# A minibinder for the helical face of FliJ

The binder covers a mostly helical stretch of the flagellar protein FliJ from unclassified Candidatus Xiphinematobacter, along with an adjoining loop. This surface mixes leucines and aromatic rings with charged side chains. The structures are modeled, and every effect on binding is a prediction drawn from them, not a measurement.

Target sequence: MNAKREKKRALVFLKLRKARAQIAAIKKSVCLRRQKETFQVWQRAEKRALDYAHTRDIEASTALKAICAKHSVYRRGLEKEYARFFWRTEQLKELQKAASEKEEAYTRALEETSRARTEHIYSESKSDQAVRFYKRVLLCHLQQLLHTESEENEEAASSRYILKSLKANFYE

Starting binder, 73 residues: MPDFEEVRKLQRLLRRVRRRLRRVMRRGDDSRDSREEIRFLRGLIAFIEEPIKNMKEYIERMRRYRRREELRA

Computed backbone of the complex, before any changes:
């Protein structure tokens, strides 16, 4: 196989490995952005549920203090406030369910990022191997070229040595 | 920002209601009215206890949330 063809094939292989590594890097970056976005969405949903629950509790506290501040406790008023607290709690369950769904989306994004990281590391390793291989091909062909030059120089020196030897044998 | 003042107010209310329940029970009155008041006061105690518990948990969770935001900044 001639040296030009082998070098060309090694360069094409290197370029392909570099392109694959670049694509893997872009995929990893997209996954990291998605991971960050899903985390923020989940955290906002968690805070929304937490704030709603606190509003429910403040509402109950205010009502309880007002009812119990009177010398008599109104049974119907307390029943009304308990019903409102229960209704708020049912609404809270919906917010908590929404937050749980966002948590699942974040978990999936974490998994995708993990896979993208692994693929990126692998593709970079293969790119590095391709670089080392191409450099070895170049070095090998340079060494062959220098060896050929050395042989040509030795042949020329041998020719001069043979002529000098022939001259010395003439006495003559 | 939530604080423990509201919790303390509810705890004082809870102590008042518990004292009233103890007084009603000590009289040993077995009337229908007395039994109904005991049942009512026990229900009221349970209803007051719920927001107290929830508010304590909320304060702890908001403390963690603010720490995470400070570390991100």

Each trial changes one binder residue in the template, meaning the best design so far, and is judged against it.

## Y58Q

What happens when glutamine replaces Y58 in the binder's second helix? Predicted affinity falls sharply. The tyrosine packs against the target's L50 and H54 and hydrogen-bonds to its D51, whereas the variant cannot be placed reliably. Glutamine can form hydrogen bonds but probably cannot replace the ring's broad surface.

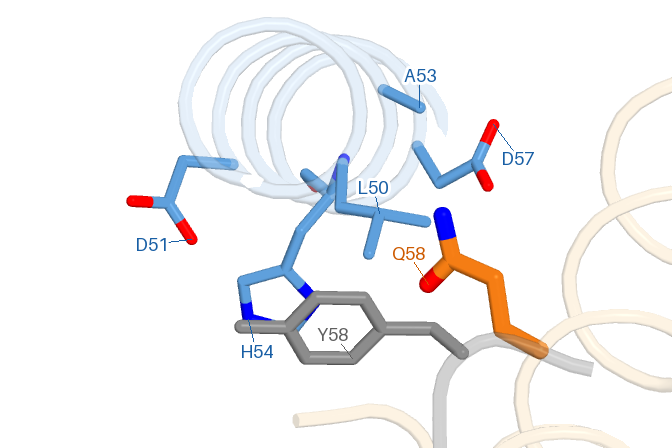
Y58Q beside target L50, D51 and H54, with the old side chain gray, the new one orange and target residues blue. In every panel, a dashed line is a polar contact in that particular model; the text counts only contacts that most of the models share.

## E36Q

How does the second helix respond to losing the charge of E36? The change is predicted to be tolerated, with no real gain. Glutamate only grazes the target's R75, and glutamine makes no lasting contact, so this charge seems to contribute little. The template keeps E36.

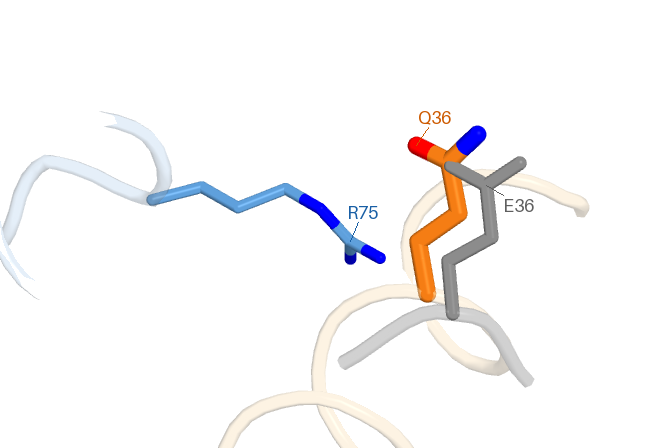
E36Q near target R75.

## N54T

What does threonine do in place of N54, in the same helix? The variant is predicted to bind much more weakly. Asparagine packs against and hydrogen-bonds to the target's D57; threonine bonds to both R56 and D57 but loses the packing.

Binder F47 and P51 gain contacts with target A60 and F85, respectively, while binder E6 loses target I58 and binder L13 loses target L64 and K65. Threonine's branched side chain suits helices poorly and may shift the fit.

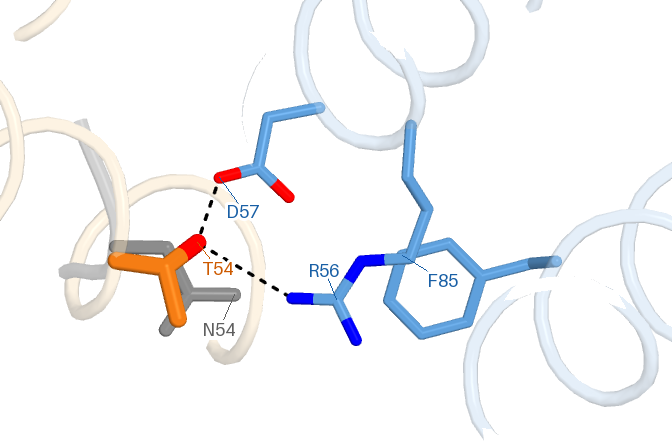
N54T with target R56, D57 and F85.

## M62G

What follows from trimming M62 to glycine? This is predicted to be severely damaging. Methionine, in the second helix, only brushes the target's K47, L50 and D51, yet the variant has no dependable binding arrangement. Such light contacts hardly explain the loss; glycine's flexibility may weaken the helix itself.

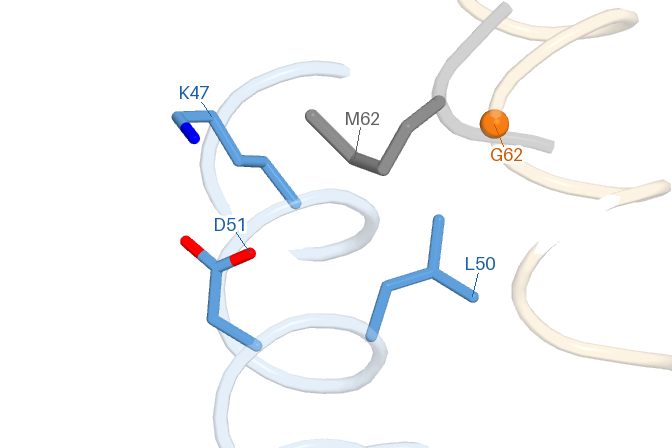
M62G near target K47, L50 and D51.

## E50R

How does reversing the charge at binder position 50 affect binding? Predicted affinity drops steeply. Both glutamate and arginine pack on the target's F85 from the second helix, so the contacts do not explain the result. An electrostatic cost is possible.

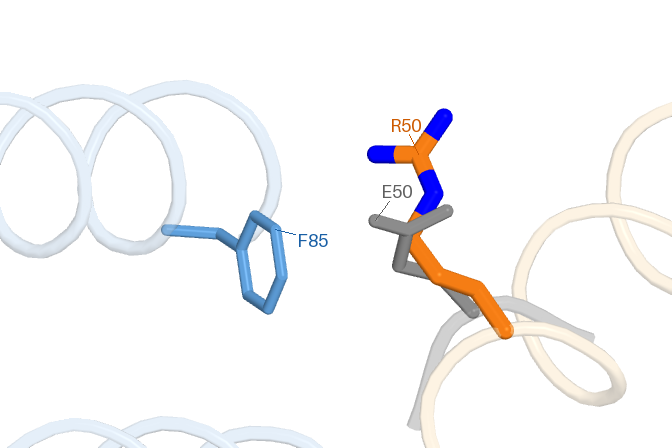
E50R beside target F85.

## E6P

What if proline replaces E6 in the first helix? Binding is predicted to be far weaker. Glutamate packs on the target's I58 and S61, hydrogen-bonds to S61 and forms a salt bridge with K65. The variant yields no trustworthy complex, plausibly because proline cannot supply those polar interactions and may distort the helix.

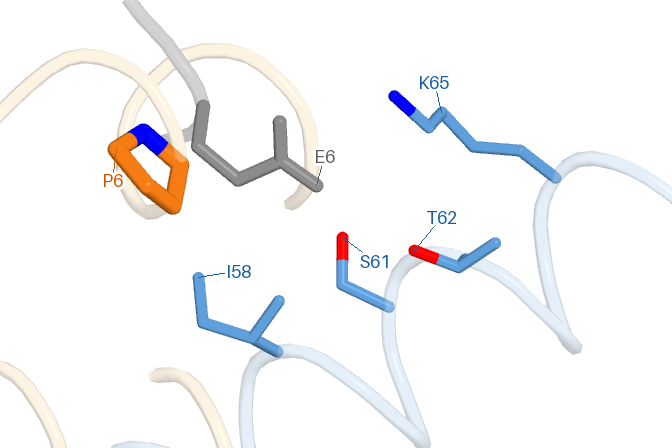
E6P with target I58, S61 and K65.

## I48F

What is the effect of an aromatic ring at binder position 48? The change is predicted to be damaging. From the second helix, isoleucine touches the target's L64, and phenylalanine extends that contact to A60 and A63.

Binder P2, L10 and L44 also gain contacts, but binder E6 loses its packing on target I58 and S61 and its hydrogen bond to S61. The bulkier ring may nudge the first helix out of place.

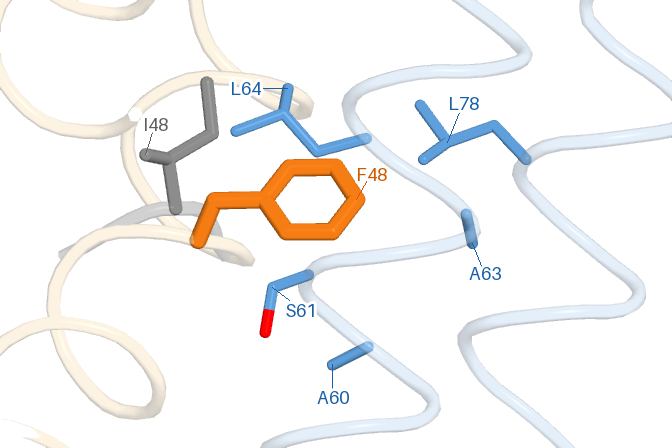
I48F with target A60, S61, A63 and L64.

## Y58F

How much does removing the hydroxyl from binder Y58 matter? Predicted affinity falls a long way. Phenylalanine retains a ring that could pack on the target's L50 and H54, but it cannot hydrogen-bond to D51, and its modeled placement is uncertain. Alongside Y58Q, this suggests that the template needs both ring and polar tip.

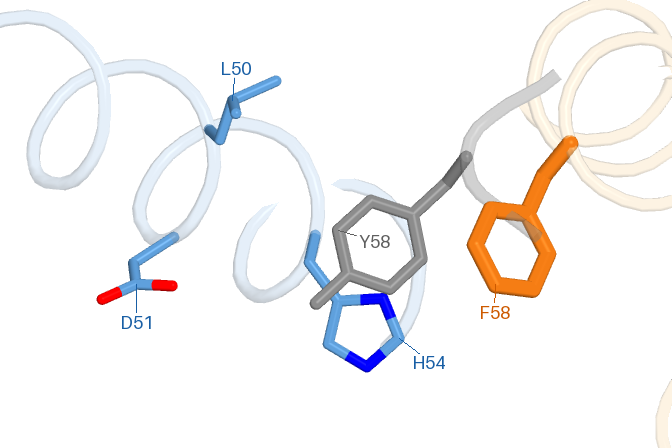
Y58F with target L50, D51 and H54.

## R16L

What comes of exchanging R16 for leucine in the first helix? The binder is predicted to bind much more weakly. Arginine just skims the target's C68, leucine has no stable target contact, and binder L13 loses its packing on target K65. These small differences leave so large a drop mostly unexplained.

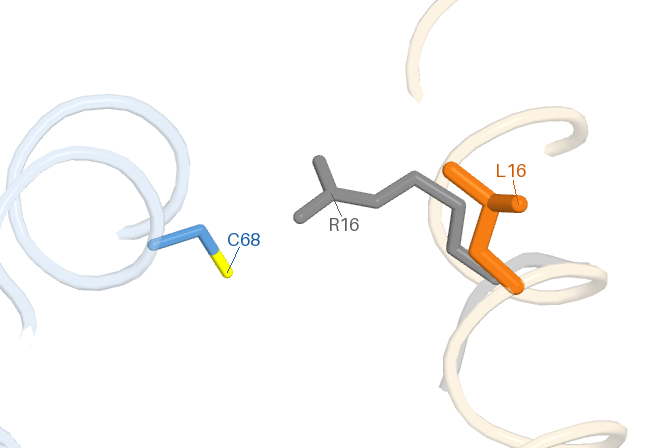
R16L near target C68.

## L13F

How does phenylalanine fare in place of L13, also in the first helix? It is predicted to be highly damaging. Leucine nestles against the target's L64, K65 and C68, while the variant finds no convincing position on the target. The larger, rigid ring may not fit this space.

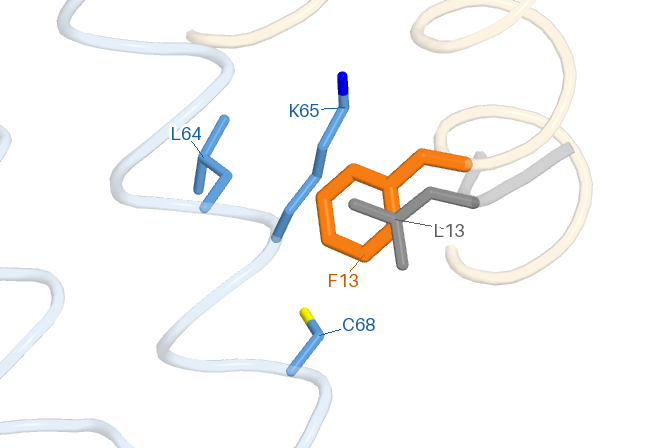
L13F with target L64, K65 and C68.

## F47L

What does leucine do in place of F47 in the second helix? Predicted affinity falls. Phenylalanine spans the target's L64, L78, E81, Y82 and F85, but leucine reaches only L78 and Y82. Binder F40 also loses target R75, and binder I48 loses target L64. This largely hydrophobic patch appears to need the ring's breadth.

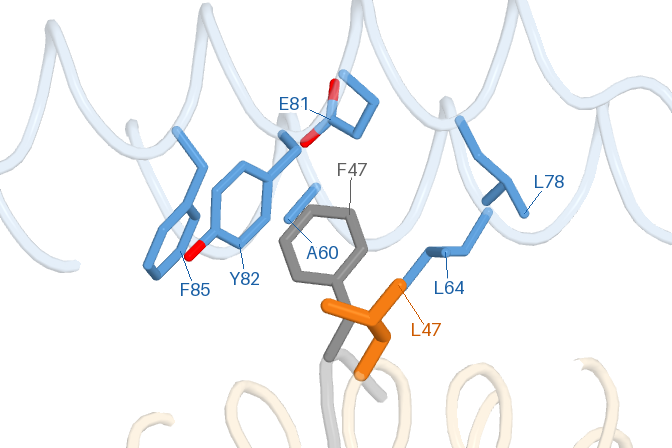
F47L with target L64, L78, E81, Y82 and F85.

## F40N

What happens when asparagine replaces F40 in the second helix? The variant is predicted to bind more tightly and becomes the template. Phenylalanine packs on the target's V73, R75 and L78. Asparagine gives up L78, keeps the others and hydrogen-bonds to the backbone of V73. Loops often leave backbone groups available, which may explain why an amide suits this spot.

Binder R20 gains a hydrogen bond to the target's H71 backbone, and binder K9 and L44 gain packing on target K65 and V73, respectively. Binder E6 stops packing on target S61, and binder Y58 loses its hydrogen bond to target D51, so that bond is evidently not essential in every setting.

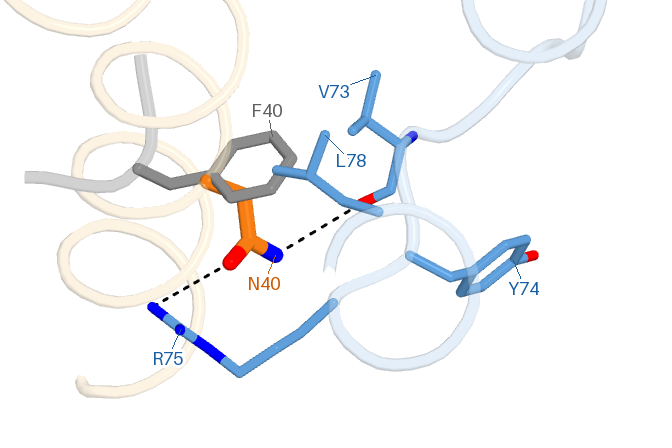
F40N with target V73, R75 and L78.

## P51V

What is the effect of valine in place of P51, within the second helix? The change is predicted to be advantageous and joins F40N in the template. Proline rests on the target's D57, whereas valine meets the nonpolar A60, L64 and F85. Better hydrophobic packing and a restored backbone amide hydrogen may both help.

Farther along, binder Y65 gains target E46 and L50, and binder R68 reaches target W42. Binder N54 loses its contacts with target D57, and binder M55 leaves target I58, suggesting that the helix settles differently.

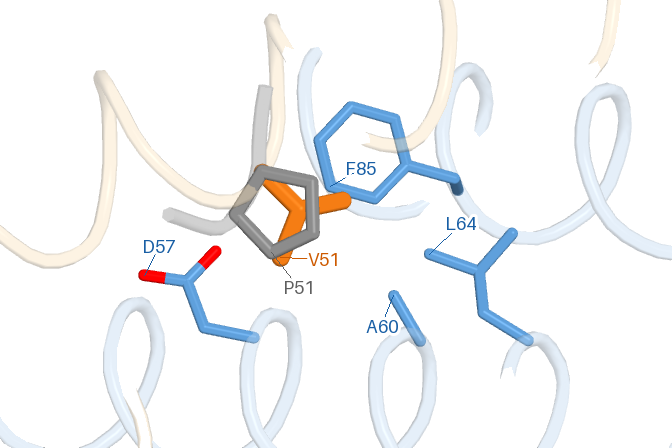
P51V with target D57, A60, L64 and F85.

## E37Q

How does the second helix respond to glutamine in place of E37? Predicted affinity is essentially unchanged. Glutamate has no persistent target contact, while glutamine hydrogen-bonds to the backbone of the target's V73. The bond may only repay the cost of displacing water, and the template keeps E37.

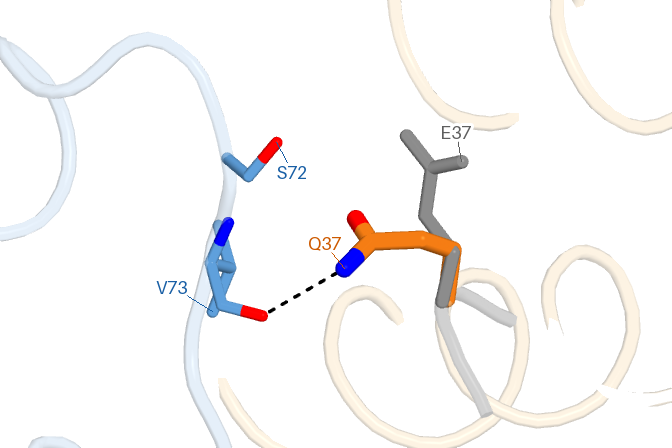
E37Q beside target S72 and V73.

## I48L

What if leucine replaces binder I48? It is predicted to be tolerated, without an advantage, so I48 stays. Both side chains pack on the target's L64, although binder E6, K9 and L13 lose packing on target I58, K65 and L64, respectively. Taken with I48F, this suggests that the site accepts a similar volume more readily than a bulky ring.

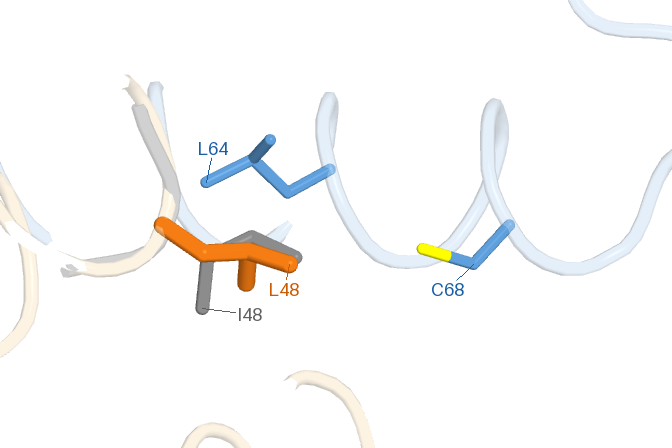
I48L with target L64 and C68.

## The resulting design

The best design is F40N/P51V. It is predicted to bind far more tightly than the starting binder, and its interface is modeled with confidence.

Final sequence: MPDFEEVRKLQRLLRRVRRRLRRVMRRGDDSRDSREEIRNLRGLIAFIEEVIKNMKEYIERMRRYRRREELRA

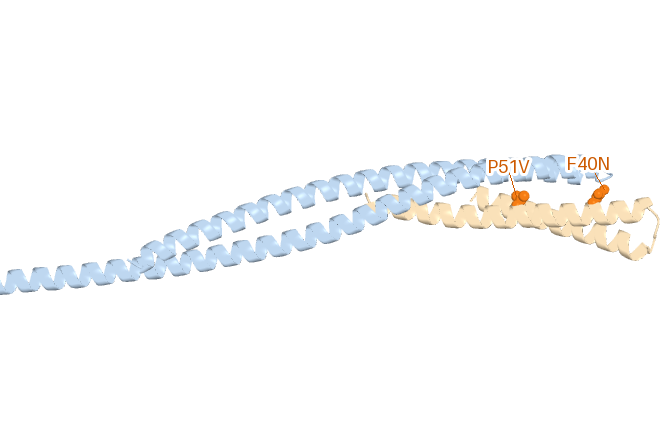
The whole final complex, with the target pale blue, the binder pale orange and the changed side chains as orange spheres.

## What this target wants from a binder

The predictions favor a hydrophobic center over the target's A60, L64, C68, L78, Y82 and F85. On the binder, that means an aromatic ring at 47, a compact nonpolar side chain at 51, leucine at 13, and isoleucine or leucine at 48. Binder L44 also packs here but is untested.

Around that center, the predictions favor a small amide at binder position 40 for the target's loop backbone, glutamate at 6 for target S61 and K65, and tyrosine at 58 for target L50 and H54. They also support keeping binder R16, E50, N54 and M62, for less certain reasons, while binder positions 36 and 37 accept glutamate or glutamine.

The predictions argue against bulky rings at binder positions 13 and 48, a positive charge at 50, and proline or glycine at the helical sites tested. Extra contacts alone do not ensure higher predicted affinity, so each change is best judged across the whole interface.